Engineer: The target is a cyclic nucleotide-binding/CBS domain-containing protein from Salinibaculum, possibly just one domain of it: MIPLAVECAMSSPVQTVTAECSAVEAAQRMRADGVGSLVVRDDTDAIAGLVTQSDIIEVLAAGADMATTTVADLMSSPVVTVGSDDRILAAAELMKNNSVRRLPVVDDGELVGIVTTTDLTHYLPRLRGTILRNRPELNPPVTQ

The starting design is an 89-residue minibinder: SKRDKELMKAALASLKTINSNFAKDKAAVEKGINDMQKYLDLLENSEEYKEEVEDLKEILAIYKILFSMLVPDPHVVFTPAELEELQNQ

How does it sit?

Analyst: Every structure and outcome here is computed, not measured. The binder's third helix lays Ile59, Ile62, Tyr63 and Leu66 against a hydrophobic target surface that includes Ile88, Leu89, Leu120, Leu124 and Leu127. Binder Glu52 and Glu58 form salt bridges with target Arg135 and Arg87, while the first helix reaches target Val24, Ile57 and Leu60.

Engineer: Take L7K, E58Q, I59V and Q87L. Leu7 contacts target Val24 and Met66, Glu58 meets Leu4, Leu89 and Arg87, Ile59 meets Ile2 and Leu127, and Gln87 has no lasting partner. Is this design affinity-enhancing, affinity-reducing or neutral?

Analyst: Affinity-reducing, by prediction. The pose moves, Lys7 and Gln58 only graze the target, and Val59 keeps just Leu127. Thinner hydrophobic packing may be the cost, though no swap is isolated.

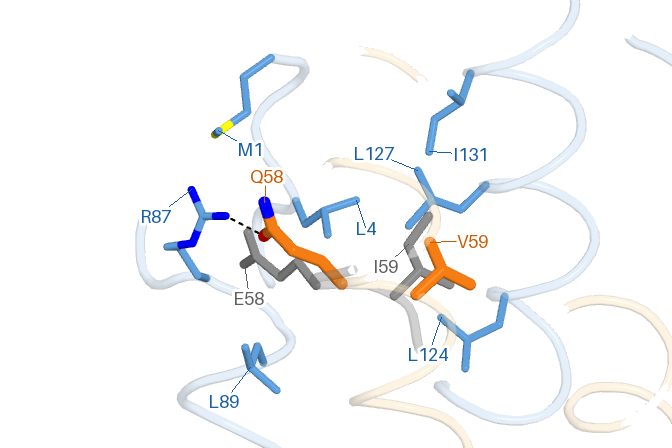
I59V and E58Q near target Leu4, Arg87, Leu89 and Leu127, with old side chains gray, new ones orange and target residues blue. Each close-up shows one of several predicted models, with close polar atoms joined by dashes; the description keeps to bonds found in a majority of the models.

Engineer: Could D35W with I62N tighten the hold? Asp35 has no stable contact, and Ile62 nestles against target Ile88, Leu89 and Leu124.

Analyst: No, the predicted hold is far looser. Trp35 reaches target Arg128, while Asn62 keeps those neighbors and hydrogen-bonds to Leu89's backbone. One bond probably cannot repay burying an amide among hydrocarbon side chains.

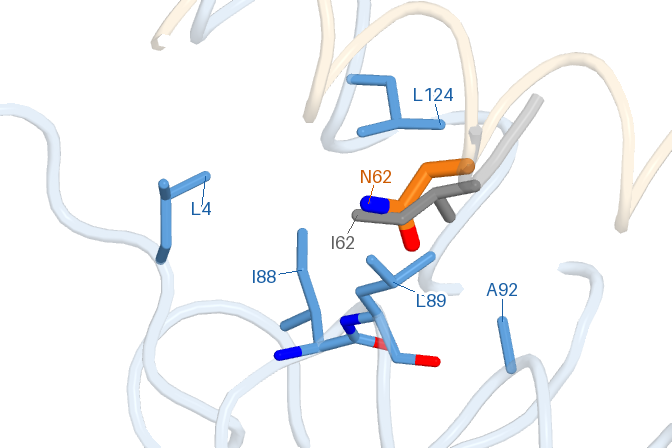
I62N beside target Ile88, Leu89 and Leu124.

Engineer: Do D25Y, L43M, E52D and E58H make an improvement or a regression? Asp25 touches target Thr121, Leu43 touches Leu138, and both glutamates have their salt bridges.

Analyst: A predicted regression, in a shifted pose. Tyr25 adds target Thr117, Met43 keeps Leu138, and Asp52 still pairs with Arg135. His58 retains Leu4 and Leu89 but loses Arg87. These contacts identify no clear cause.

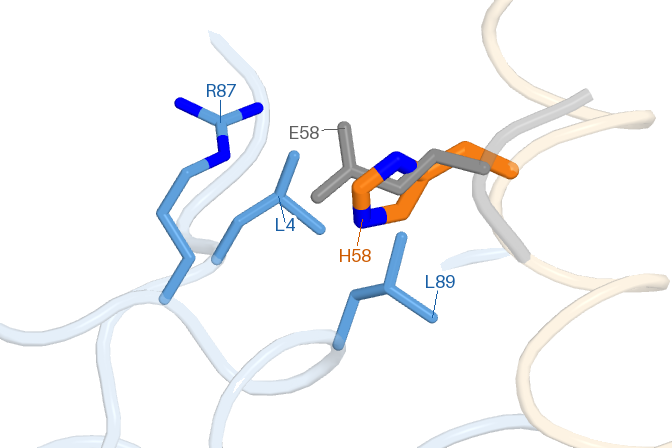
E58H with target Leu4, Arg87 and Leu89.

Engineer: Are M8L and D25E likely to make it stickier? Met8 rests on target Leu60, and Asp25 on Thr121.

Analyst: No, likely unchanged. The binder shifts, but Leu8 keeps Leu60 and Glu25 hydrogen-bonds to target Thr118. Both swaps preserve the side chain's character, which may explain the tolerance.

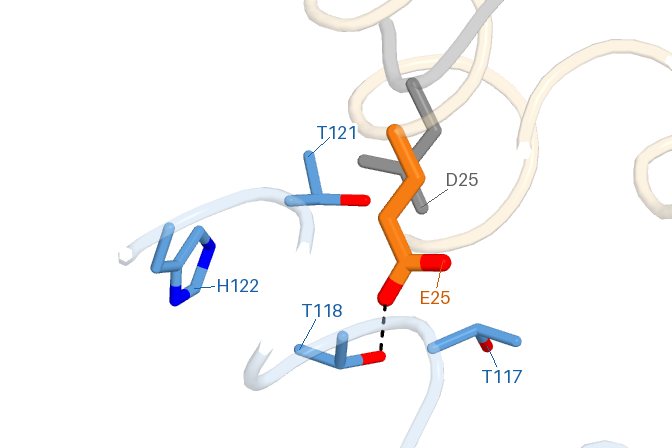
D25E near target Thr118 and Thr121.

Engineer: Can Y39D with V76K be regarded as beneficial? Tyr39 lies against target Arg128 and hydrogen-bonds to it, while loop residue Val76 has no regular partner.

Analyst: Yes, the pair is predicted to help, and it becomes the running best. The pose adjusts, Asp39 forms a salt bridge with Arg128, and binder Asp35 and Met36 also meet that arginine. Charge pairing is a plausible reason, although Lys76, still without steady contact, may contribute.

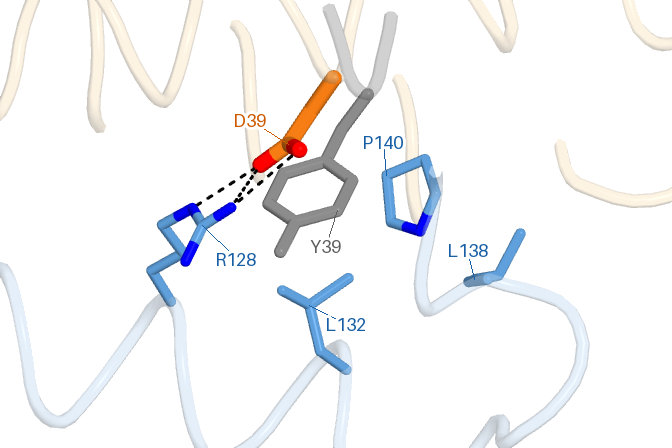
Y39D beside target Arg128, Leu132 and Leu138.

Engineer: Are E58T, S68D, P72K and T79S worth pursuing? Glu58 pairs with target Arg87 and touches Leu89, Ser68 grazes Lys96, and Pro72 and Thr79 make no consistent contact.

Analyst: Yes, modelled binding is better, so all four join the running best. Asp68 gains a salt bridge with Lys96, a possible source of the gain, while Lys72 and Ser79 remain unengaged. Thr58 keeps Leu89 without the Arg87 bridge, so losing that bridge need not explain the earlier setbacks.

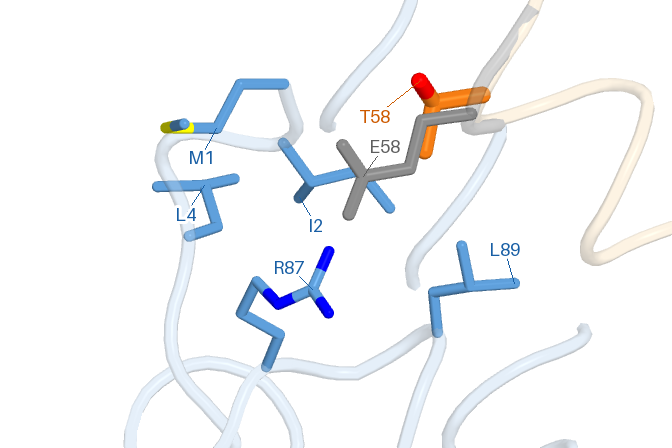
E58T near target Arg87 and Leu89.

Engineer: How would you classify N19D with I62T? Asn19 has no settled partner, and Ile62 still meets target Ile88, Leu89 and Leu124.

Analyst: Strongly affinity-reducing in the prediction. Asp19 finds no partner, and Thr62 retains only Leu124. A smaller, more polar side chain probably leaves this hydrophobic hollow poorly filled.

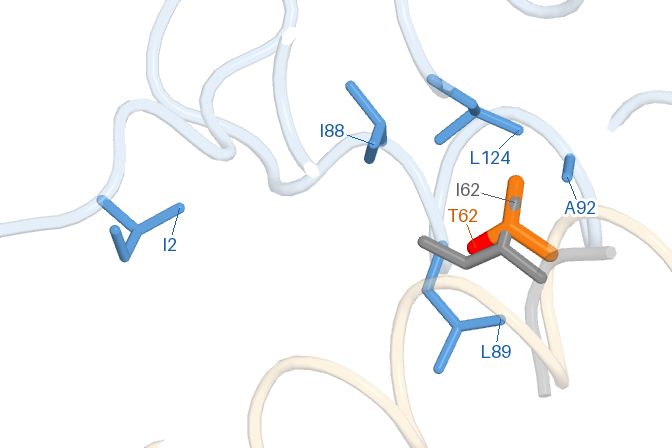
I62T with target Ile88, Leu89 and Leu124.

Engineer: Could L7V, D25N, I59V and D73Q give a tighter hold? Leu7 touches target Val24 and Met66, Asp25 meets Thr118 and Thr121, Ile59 meets Leu124, Leu127 and Ile131, and Asp73 has a backbone hydrogen bond with Arg101.

Analyst: No, the predicted hold stays similar, and the running best stands. Val7 adds target Leu60, Asn25 hydrogen-bonds to Thr118, Val59 loses Ile131, and Gln73 disengages. Valine at 59 thus seems tolerable here.

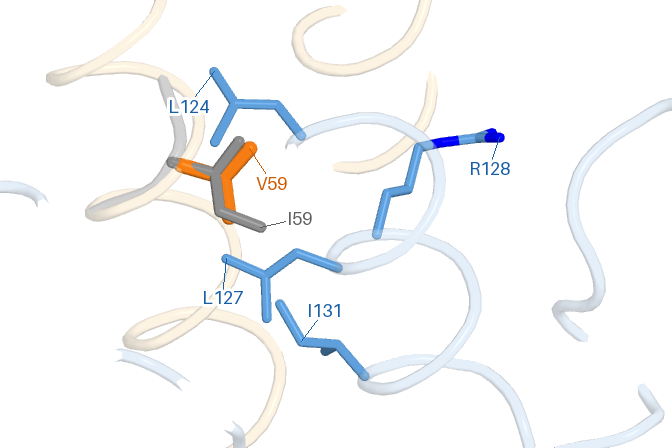
I59V beside target Leu124, Leu127 and Ile131.

Engineer: Do D35Y, Y49E, Y63W and I65V bring improvement or regression? Asp35 brushes target Arg128, Tyr49 rests on Arg135, Tyr63 on Leu124, and Ile65 on Ala92, Glu93 and Lys96.

Analyst: A large predicted regression. Glu49 gains a salt bridge with Arg135, Trp63 spreads onto target Thr121 and Pro125, and Tyr35 and Val65 keep their predecessors' neighbors. Binder Thr58 loses target Leu89, but the contacts hardly explain such a drop.

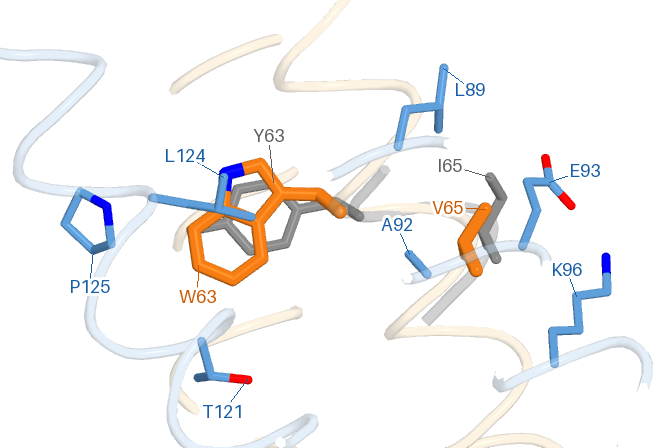
I65V and Y63W near target Ala92, Lys96, Leu124 and Pro125.

Engineer: Are L15V and L56D likely to make it stickier? Leu15 leans on target Ile57, and Leu56 on Ile131.

Analyst: Yes, likely stickier, and both enter the running best. Asp56 only skims Ile131, and the first helix finds a new seat. Val15 meets target Arg128, binder Lys5 reaches target Glu137, and binder Met8 and Lys9 settle on target Leu138. That rearrangement may supply the gain.

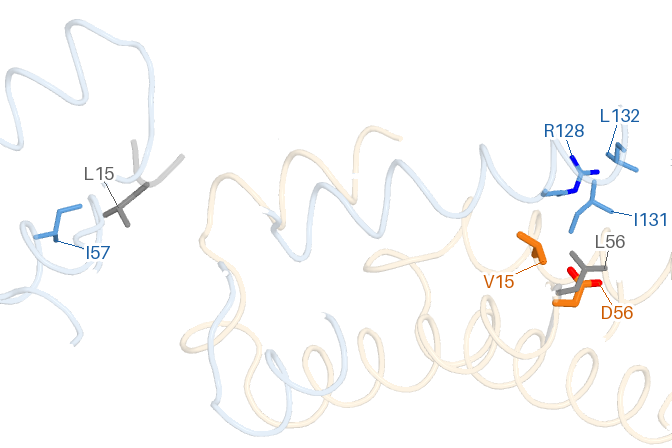
L56D and L15V with target Ile57, Arg128 and Ile131.

Engineer: Is K5Y with Y63W beneficial? Lys5 lies against target Glu137, and Tyr63 against Leu124.

Analyst: No, it is predicted to be highly detrimental. Tyr5 loses contact and the first helix leaves target Leu138, while Trp63 again adds Thr121 and Pro125. The larger ring may disturb the seating, though losing Lys5 could also matter.

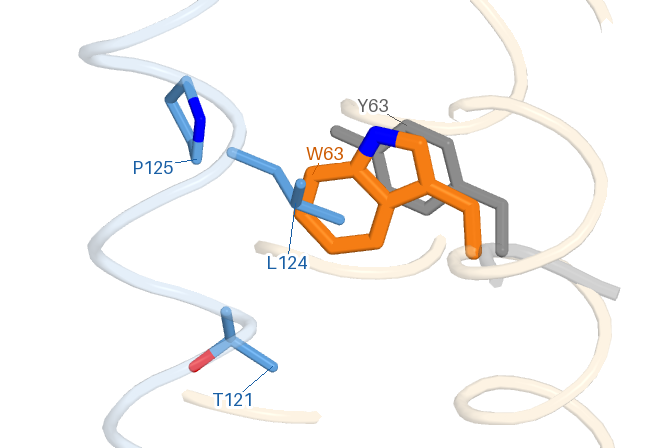
Y63W beside target Thr121, Leu124 and Pro125.

Engineer: Are A61G, I62R, M69L and E85R worth pursuing? Ala61 touches target Leu89, Ile62 now includes Ala92 among its neighbors, Met69 meets Met95 and Lys96, and Glu85 brushes His122.

Analyst: No, predicted binding is far worse. No reliable placement emerges, so the new contacts are unknown. Arginine would put a long, charged group into the hydrophobic hollow, and glycine could weaken the helix.

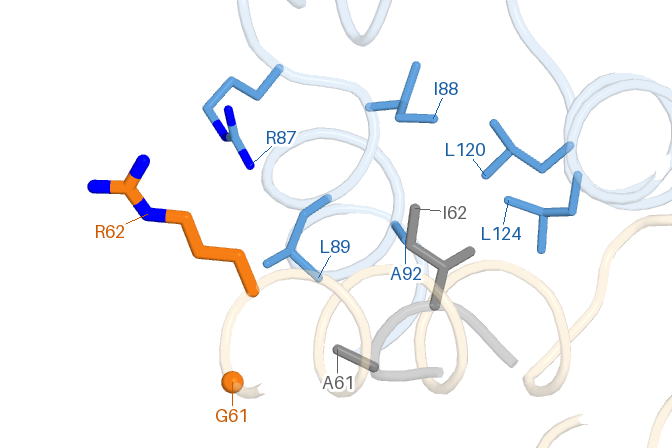
I62R and A61G, with the variant laid onto the earlier design's pose, near target Ile88, Leu89 and Leu124.

Engineer: How would you classify I62T with Y63W? Ile62 fills its hollow, and Tyr63 shares target Leu124 with it.

Analyst: Sharply affinity-reducing, as modelled. Thr62 keeps only target Ile88 and Leu89, Trp63 adds Pro125, and the first helix returns to Val24, Ile57 and Leu60. Both swaps appear in earlier poor designs, so either could be responsible.

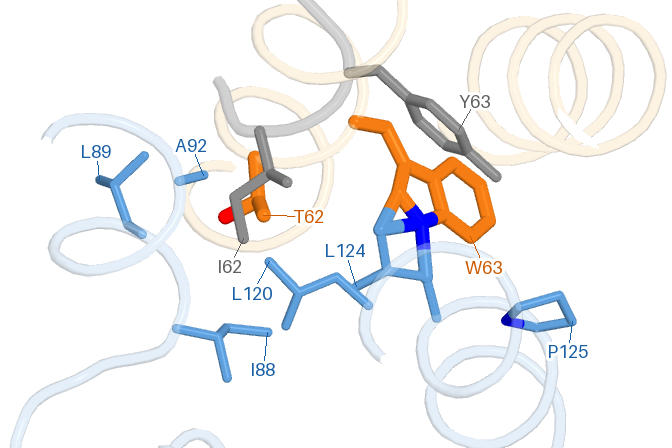
I62T and Y63W with target Ile88, Leu89, Leu124 and Pro125.

Engineer: Could K72P and K76A tighten the hold? Lys72 has no persistent contact, and Lys76 just brushes target Ser99 and Arg101.

Analyst: No, a looser hold is predicted. Neither new residue engages the target, yet the first helix slips off Glu137 and Leu138. Local contacts do not explain this, though proline could alter the end of the third helix.

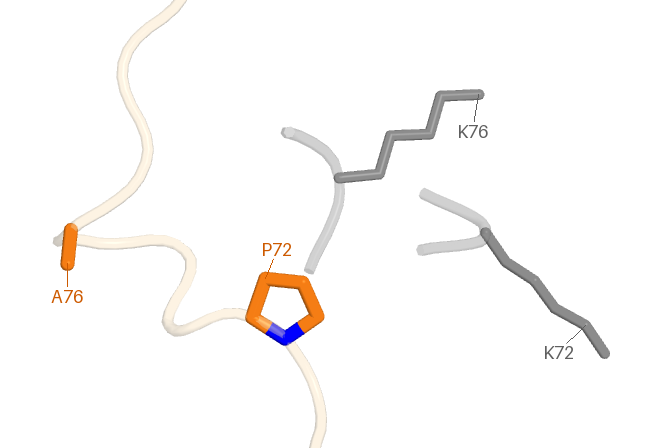
K76A and K72P, with the old binder laid onto the new pose and no target residue close enough to draw.

Engineer: Do E48A, E52A, D55E and E82K make an improvement or a regression? Glu48 has a backbone hydrogen bond with target Arg135, Glu52 pairs with Arg135 and touches Ile131, Asp55 meets Ile2, and Glu82 pairs with Arg101.

Analyst: A steep predicted regression. Glu55 keeps Ile2 and Ala52 makes a backbone hydrogen bond with Arg135, but both salt bridges vanish and the pose moves. Stripping acids from beside these arginines probably removes useful attraction.

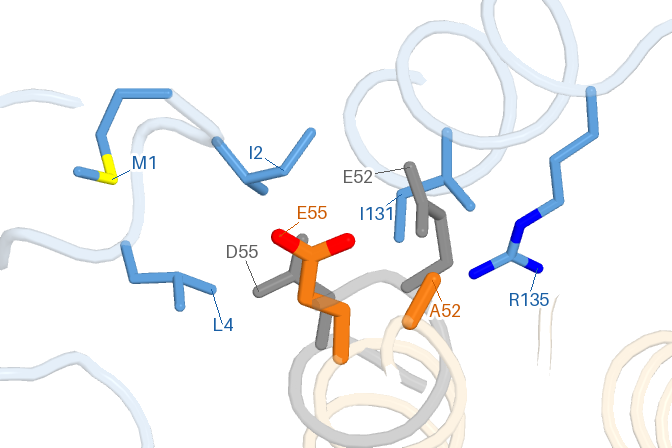
D55E and E52A near target Ile2, Ile131 and Arg135.

Engineer: Are N19L, E51M, I62M and L86V likely to make it stickier? Asn19 touches target Pro125, Glu51 touches Met1, Leu86 touches Thr121, and Ile62 occupies its hollow.

Analyst: No, likely far less sticky. The pose changes, and Leu19, Met51 and Val86 all disengage. Met62 keeps target Ile88 but trades its other neighbors for Leu120 and Tyr123. Shape may matter here as well as hydrophobicity, although the other losses cloud that inference.

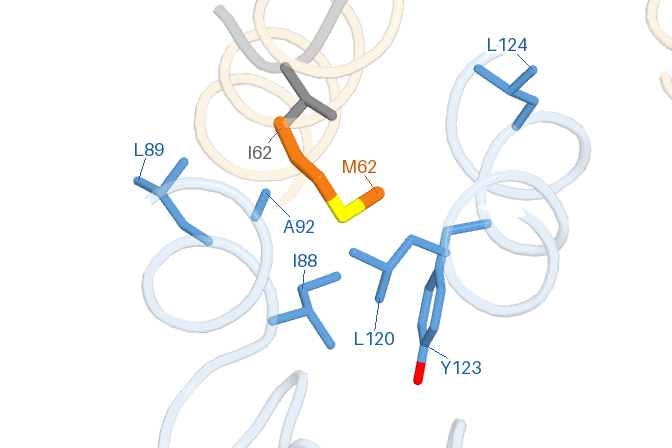
I62M among target Ile88, Leu120, Tyr123 and Leu124.

Engineer: Can F22T with E52L be called beneficial? Phe22 rests on target Thr121, while Glu52 meets Ile131 and pairs with Arg135.

Analyst: No, the prediction is markedly detrimental. Both positions lose contact as the binder shifts. Leucine cannot replace the charge pair, which fits the result with alanine, but the missing aromatic ring may also count.

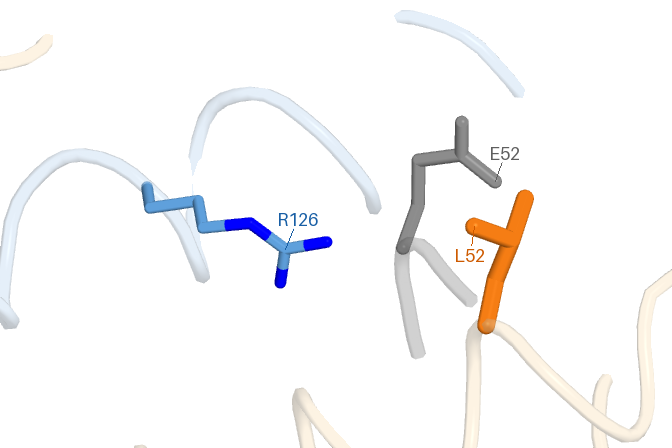
E52L near target Arg126, with the old binder laid onto the new pose.

Engineer: Is V15L with I33M worth pursuing? Val15 touches target Arg128, and Ile33 has no steady partner.

Analyst: Not for binding, which is predicted to stay about the same. Leu15 keeps Arg128, and Met33 remains unengaged. Since restoring leucine seems to cost little, L56D may have driven the earlier gain.

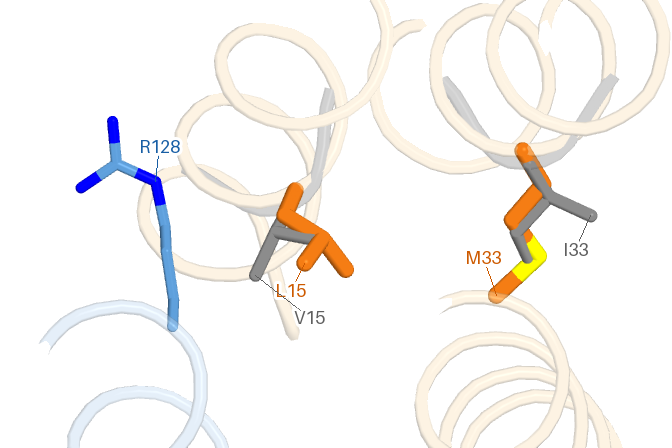
V15L and I33M, with target Arg128.

Engineer: Which design comes out best overall?

Analyst: The one carrying L15V, Y39D, L56D, E58T, S68D, P72K, V76K and T79S. It has a confidently modelled interface and is predicted to bind far better than the start: SKRDKELMKAALASVKTINSNFAKDKAAVEKGINDMQKDLDLLENSEEYKEEVEDDKTILAIYKILFDMLVKDPHKVFSPAELEELQNQ

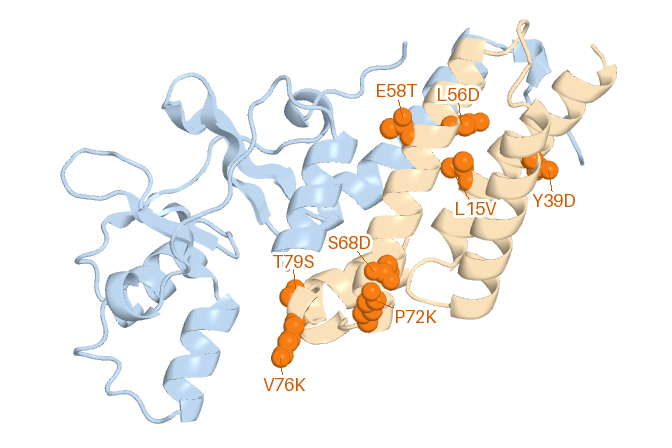
The final complex, target pale blue and binder pale orange, with side chains that differ from the start as orange spheres.

Engineer: So what does this target want from a binder?

Analyst: The predictions favor a hydrophobic third-helix face, with binder Ile62 against target Ile88, Leu89, Ala92 and Leu124, supported by binder Ile59, Tyr63, Ile65, Leu66 and Met69. Around it, they favor acids at binder positions 52, 68 and 82, facing target Arg135, Lys96 and Arg101. The best design also has aspartates at 39 and 56, binder Thr58 hydrogen-bonded to target Arg87, and binder Met8 and Leu12 against target Leu138.

They disfavor polar, charged or differently shaped replacements for binder Ile62, tryptophan at 63, and nonpolar residues at 52. Each of those changes comes with other swaps, so the evidence is their recurrence in designs predicted to bind much less well.